The target is the ribonuclease VapC from an Actinomycetes bacterium, possibly a single domain of it: MIVYLDTSALVKALIEEEGSEVAAVLWSEADGIYSSRLAYPEARAALAASLRGNRSNIQQHREARTELERRWMQLSIVEVSPEVAGAAGEVAEEYGLGGYDAVHLASAFASGGGDITLVTWDRDLAQAGSRAGLGVAPALHL

The starting design is a minibinder of 90 residues: SRFERAVILLAAFVPESQAEEVRRMIEEVRGYSAEDQADFAEAIFDHKPELALLAGRDSADQESNFPPNFEDPLVSLRRRLGRIRRRRAR

In silico complex, binder last:
């Protein structure tokens, strides 16, 4: 199975939180793992916010940063090309998505044609992916 | 355990419309021997491609998006559970 991870899914692979067991299983069972170049700065920002909010300490932050670099090397990266950015504009309008979610949805379509599974814990992105005809995991309440 | 990993994988892909049946299957197998749990878990892992195609796709409006040879993985899991049940009844 080929999966596309948005940033919410990527972060669950980096730190222990609700859903991390699901993210770990999906990662280990995938034959290919895609994400956007955008996911890197988003993941870094999420780790920094956790430190500022005292949900992690400096040692946990350093470990998560190291784990991000290790896992990043396992991803097939979709660049935010002019084509992807244009497609993101179209899906943002069609599905009412914010810019980051729109880039992720457009990037998922660019990753493997019609057979990619979108992995996200973001409700808006999950709903848009389902309406657009993608497989979406984990199964979420919509 | 390998069984718990399989349960996590299955739960991640099963649409809401089939969730109650799948919960019942999991709870039944959870009460079985480790050998029977492993047998069921292997059926789940053997159907990863089909589970991934099923993932998040609800019911009739999206069935046309499946490959021509798509086999519903839940049909296969029901068959495997039926075989396990018969083996246990002896």
């Amino acid at each position: 199975m080929i999966v596309y991870l948005d940033t919410s899914a990527l972060v669950k692979a980096l730190i222990e939180e609700e859903g991390s067991e699901v993210a770990a299983v999906l990662w280990s069972e995938a034959d290919g793992i895609y994400s956007s170049r955008l996911a890197y700065p988003e993941a870094r920002a999420a780790l920094a916010a956790s430190l500022r909010g005292n949900r992690s300490n400096i040692q946990q932050h350093r470990e998560a940063r190291t784990e991000l670099e290790r896992r990043w090397m396992q991803l097939s990266i979709v660049e935010v090309s002019p084509e992807v950015a244009g497609a993101a504009g179209e899906v943002a309008e069609e599905y009412g998505l914010g810019g980051y979610d729109a880039v992720h949805l457009a990037s998922a379509f660019a990753s493997g044609g019609g057979d990619i599974t979108l992995v996200t814990w973001d409700r808006d992105l999950a709903q848009a992916g389902s309406r657009a005809g993608l497989g979406v995991a984990p199964a979420l309440h919509l | 355990s390998r069984f718990e990993r399989a349960v996590i994988l299955l739960a991640a892909f099963v649409p809401e419309s089939q969730a109650e049946e799948v919960r019942r299957m999991i709870e039944e197998v959870r009460g079985y021997s480790a050998e029977d749990q492993a047998d069921f878990a292997e059926a789940i892992f053997d159907h990863k491609p089909e589970l991934a195609l099923l993932a998040g796709r609800d019911s009739a409006d999206q069935e046309s998006n499946f490959p021509p040879n798509f086999e519903d993985p839940l049909v296969s899991l029901r068959r495997r559970l039926g075989r396990i049940r018969r083996r246990r009844a002896r």

The site joins a target helix, carrying V22, V25, L26 and E29, to the N-terminal M1 and a loop near the C-terminus. The binder's first helix lays I8, L9 and F13 against this surface, while its R5 and K48 form salt bridges with target E29. Binder A12, A55, G56 and R57 hydrogen-bond to the loop's backbone. All structures and changes in binding described here come from calculation, not experiment.

Trial 1 combines L9->K, A12->S and E16->Q, and predicted binding is greatly reduced. Binder L9 had rested on target V25 and E29, A12 on P138, and E16 had grazed H141. The variant has no reliable bound position. Polar groups in the greasy contact area are a plausible cause, though no swap is tested separately.

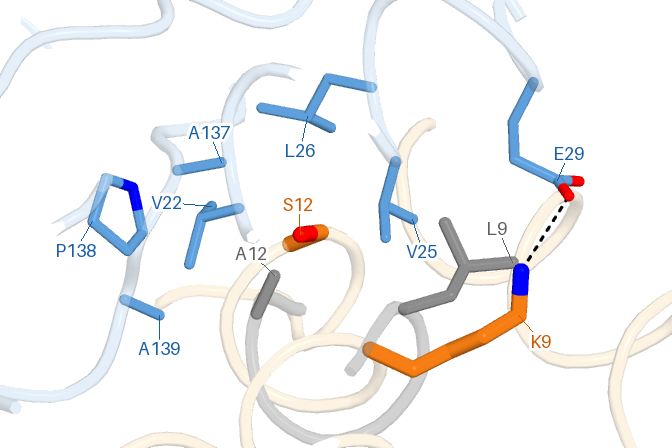
A12->S and L9->K near target V25, E29, P138 and A139, with old side chains gray, new ones orange and target residues blue. In every panel, a dashed line is a polar contact in that particular model; only those that persist from model to model count as bonds in the text.

Trial 2, F66->L, is expected to enhance affinity. Neither side chain at this binder loop position keeps contact with the target, although binder K48 now lies against target M1. Any benefit is presumably indirect. This design becomes the current lead.

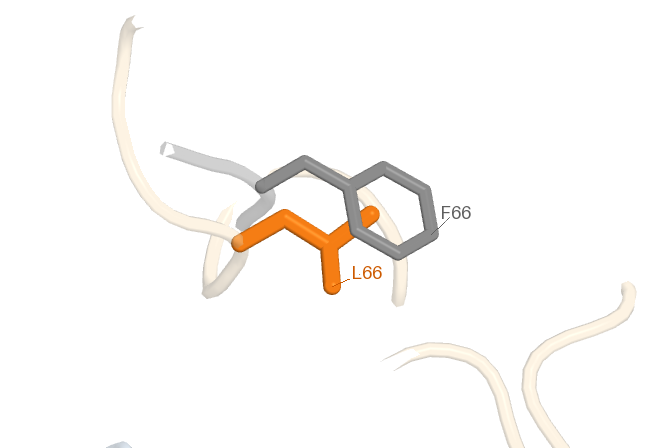
F66->L, with no target residue near enough to draw.

In trial 3, P49->R is predicted to strengthen binding. The proline, in the binder's third helix, made no lasting contact, whereas arginine forms a salt bridge with target D115. That charge pairing may outweigh the loss of binder A55's packing on target G135. R49 joins L66 in the current lead.

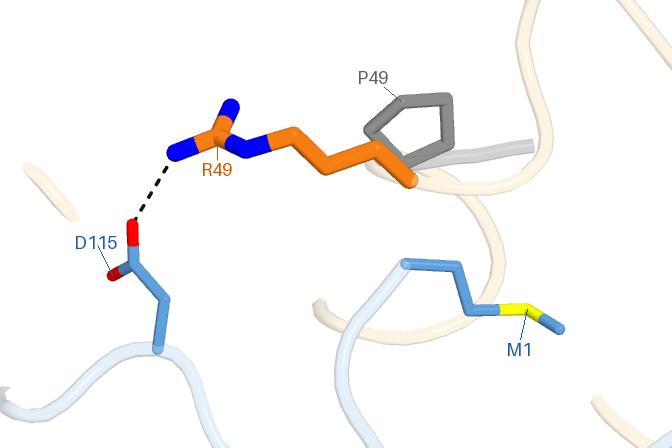
P49->R beside target M1 and D115.

Trial 4 brings L9->F, P15->R and A19->I, and is expected to give a weaker binder. F9 adds target L26 to the leucine's partners, M1, V25 and E29. R15 loses a faint touch on target H141, position 19 shifts from H141 to L140, and binder K48 leaves M1. Reaching more residues need not mean a better fit, but the cost cannot be assigned to one swap.

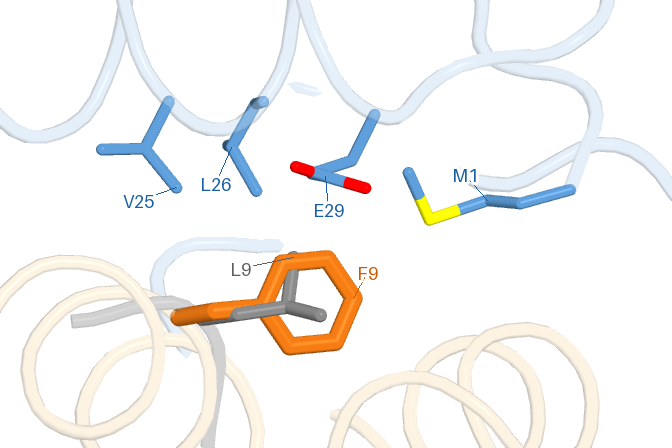
L9->F among target M1, V25, L26 and E29.

With I8->N in trial 5, predicted binding falls sharply. Asparagine in the first helix meets the same target residues as isoleucine, E21, V22 and V25, and binder A12 and V22 even gain contacts. The likely problem is chemical: an amide pressed against valines gives up water without finding hydrogen-bond partners in their side chains.

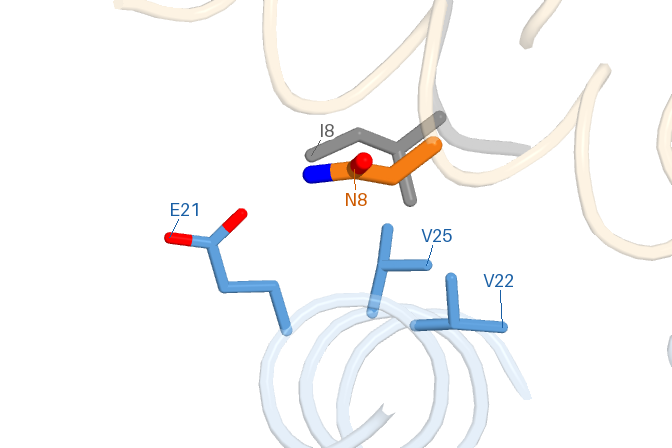
I8->N against target E21, V22 and V25.

Trial 6 makes the swap E71->P and leaves predicted binding essentially unchanged. This binder loop position stays clear of the target with either residue, and the swap is not kept.

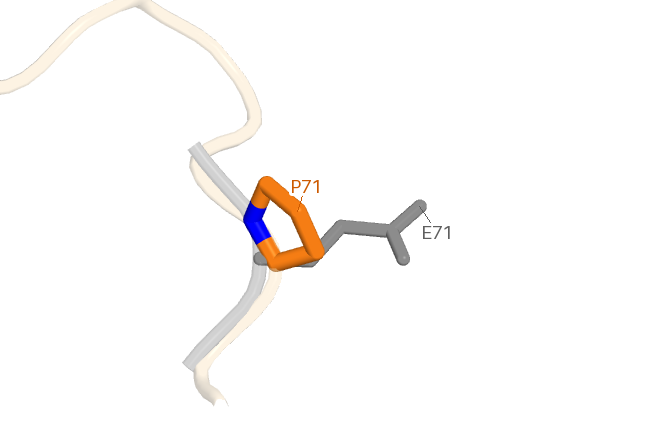
E71->P, with no target residue in drawing range.

Trial 7, with A12->D, A52->V and Q62->G, is strongly disfavored by the calculation. Binder A12 had sat on target P138 and bonded to the backbone of A139, A52 had engaged M1 and T117, and Q62 had brushed S130. No dependable complex emerges. A buried charge at 12 or crowding at 52 could be responsible.

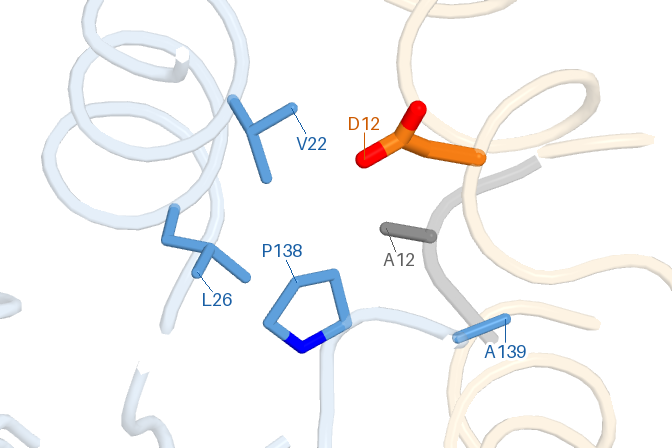
A12->D near target V22, L26, P138 and A139.

Q18->N, in trial 8, makes no appreciable difference to predicted binding. Neither amide holds on to the target from this spot in the second helix, and the current lead stands.

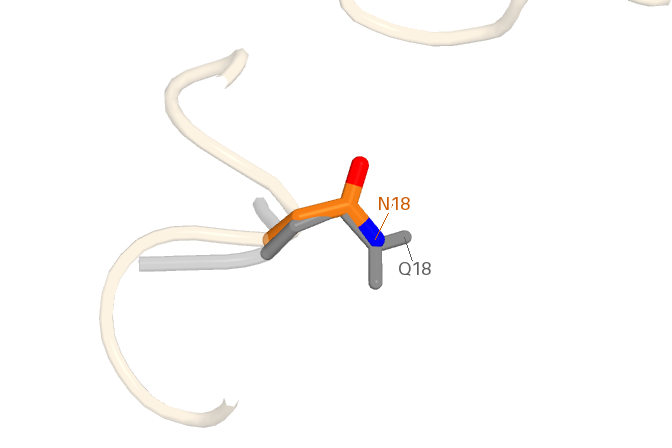
Q18->N, too far from the target for any of its residues to appear.

Trial 9 joins V14->I, E63->L and E71->P, and predicted binding is improved. Binder loop residue 14 trades a backbone hydrogen bond to target H141 for light contact with A139 and L140, while 63 and 71 remain off the interface. These contacts do not explain the gain. E71->P was neutral alone, which hints at the other swaps or the combination. All three enter the current lead.

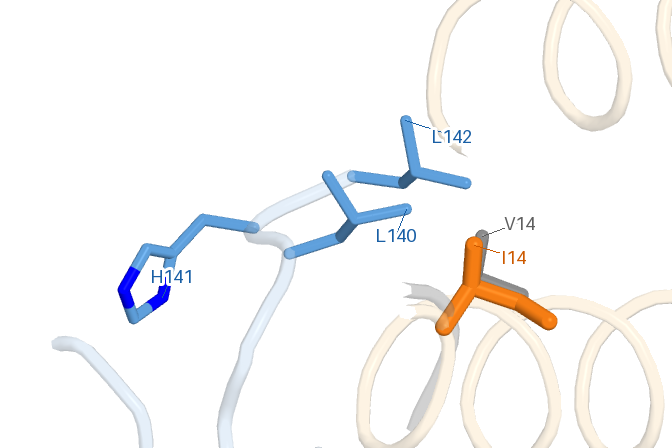
V14->I beside target L140, H141 and L142.

For trial 10, S17->P, Q18->N and S33->P together leave expected affinity about where it was. None of these positions engages the target. Elsewhere, binder E16 settles on target H141 and G56 bonds to the backbone of V136, without evident benefit. The swaps are dropped.

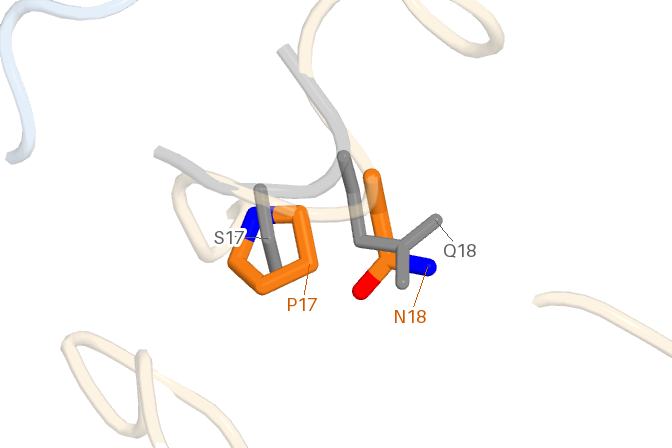
S17->P and Q18->N, with no target residue close enough to show.

Trial 11 tests E27->D, S33->P and A60->P, and predicted binding is again much the same. All three binder positions lack steady target contact before and after, and the current lead is retained.

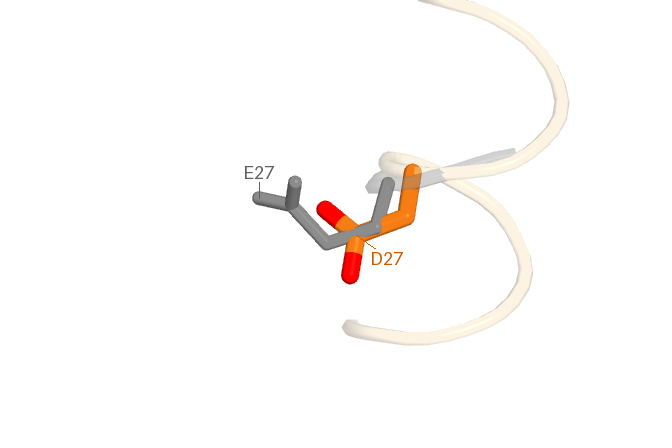
E27->D, with no target residue nearby to draw.

In trial 12, I26->A is expected to reduce affinity greatly. Binder I26, in the second helix, only grazed target L142, and alanine loses that touch. Other contacts vanish too: binder L9 with target E29, A11 with L142, and A52 with T117. Such scattered losses suggest that the isoleucine supports the binder's own fold, holding other residues in place.

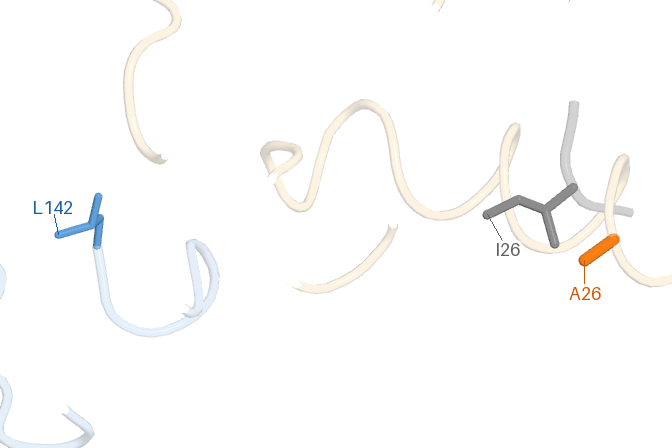
I26->A near target L142.

The calculation disfavors trial 13, which combines L9->I, I26->F and N65->H. Binder I9 keeps target V25 and E29 but loses M1, and F26 misses L142. H65 sits more firmly on target G133, and binder A55 gains packing on G135 and V136. Side-chain shape may matter at 9 and 26 as well as hydrophobicity, though the effects are entangled.

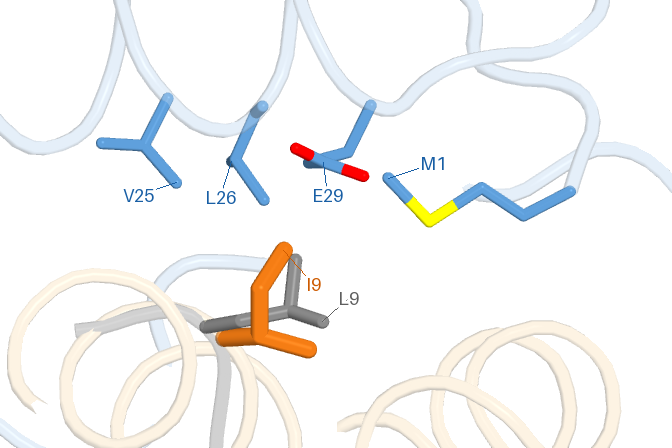
L9->I facing target M1, V25, L26 and E29.

Trial 14, A52->R, is expected to yield a much weaker binder. The alanine in the third helix nestled against target M1, with a backbone hydrogen bond to T117. With arginine, the model finds no convincing way to dock. The position probably has little spare room, which would also fit the earlier valine result.

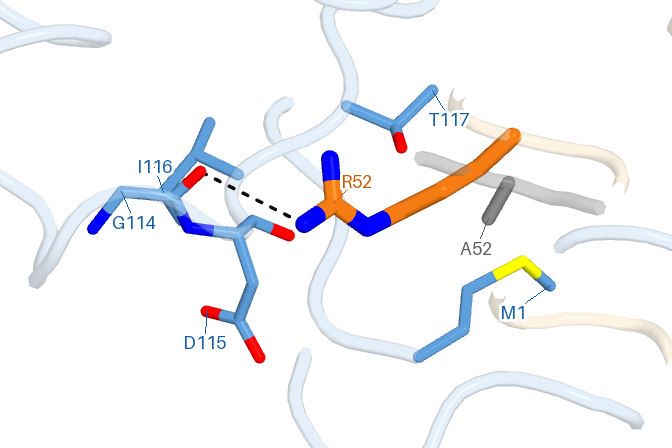
A52->R near target M1, D115 and T117.

Trial 15 repeats Q18->N on the current lead, and predicted binding is once more unaffected. The position still has no steady partner on the target, and glutamine stays.

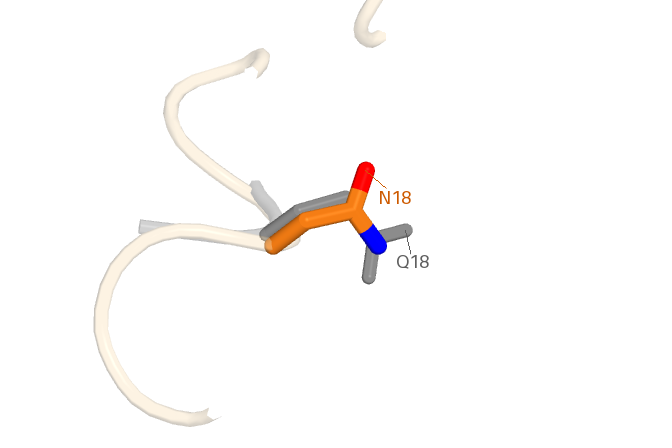
Q18->N, with the target outside drawing range.

Taken alone in trial 16, E27->D is neither favored nor disfavored by the calculation. Shortening this acidic side chain in the second helix makes or breaks no target contact, and it is not adopted.

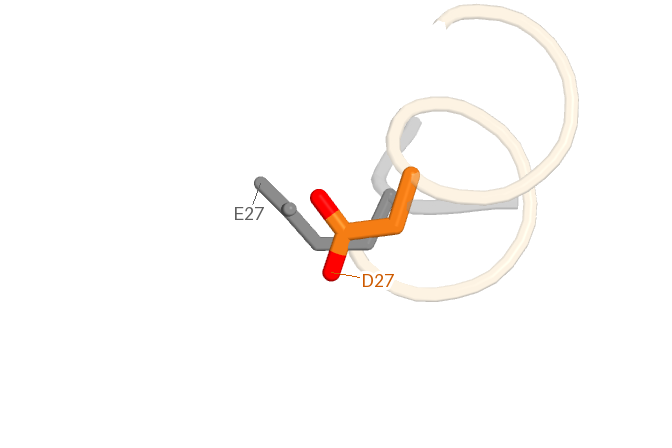
E27->D, with no target residue close enough to include.

Trial 17 combines R5->K, A11->M and I14->T, and is predicted to weaken binding. Binder R5 lay on target V25, hydrogen-bonded to S28 and paired with E29, whereas lysine merely skims V25. M11 loses the alanine's contact with target L142, T14 only brushes A139, and binder L9 leaves E29. New packing by binder A52 on T117 and R57 on L134 apparently cannot compensate. Arginine's broad guanidinium group may bridge two partners better than lysine can, but that swap is not isolated.

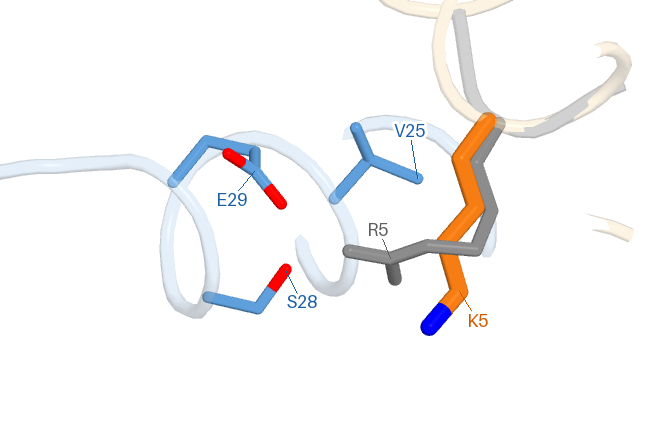
R5->K beside target V25, S28 and E29.

With P67->Y in trial 18, predicted binding is reduced. The binder loop proline had no steady target contact, while tyrosine hydrogen-bonds to target D115 and the backbone of G114. The new bonds do not account for the outcome; perhaps losing proline's rigidity costs more than they return.

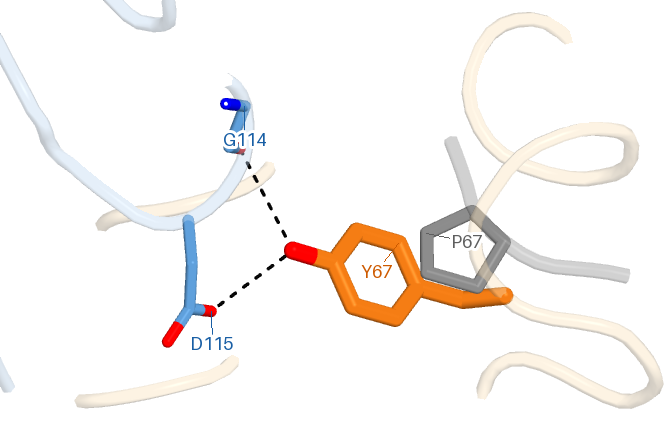
P67->Y near target G114 and D115.

The best design is the one from trial 9, carrying V14->I, P49->R, E63->L, F66->L and E71->P. It has a confidently modelled interface and is expected to be a much stronger binder than the start: SRFERAVILLAAFIPESQAEEVRRMIEEVRGYSAEDQADFAEAIFDHKRELALLAGRDSADQLSNLPPNFPDPLVSLRRRLGRIRRRRAR

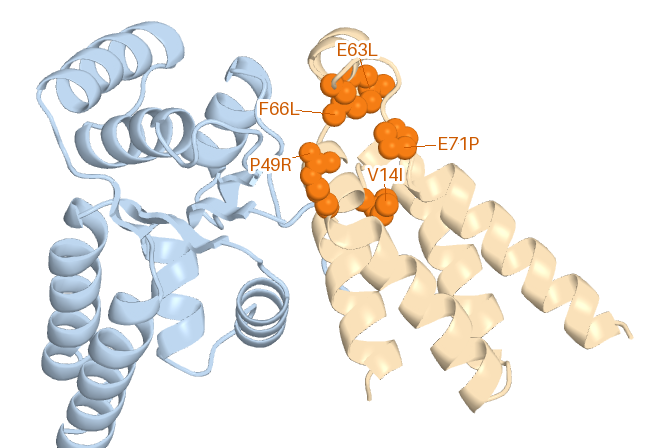
The final complex, with the target pale blue, the binder pale orange and side chains that differ from the start as orange spheres.

Against this target, the predictions favor a hydrophobic core on the binder's first helix: I8 on target V22 and V25, L9 on M1 and V25, and F13 on M1, L26 and A137. The evidence is clearest at position 8, while leucine at 9 was only replaced alongside other swaps and F13 was never varied. Beside this core, target E29 is met by positive charges from binder R5 and K48, with F45 packed against it. Binder A12, A52, A55 and R57 hydrogen-bond to target A139, T117, V136 and G133, largely through backbone atoms. A small side chain appears best at 52, and probably at 11 and 12.

Away from the core, the predictions favor isoleucine at binder 26, leucine at 66 and arginine at 49, although the salt bridge from R49 to target D115 is not evident in the final model, where binder L53 packs on that residue. Conservative swaps at 18 and 27 are neutral in the calculation. What the predictions advise against is a polar group on the target's valines, bulk beside its M1 at position 52, trimming position 26, and assuming that an extra hydrogen bond is a gain.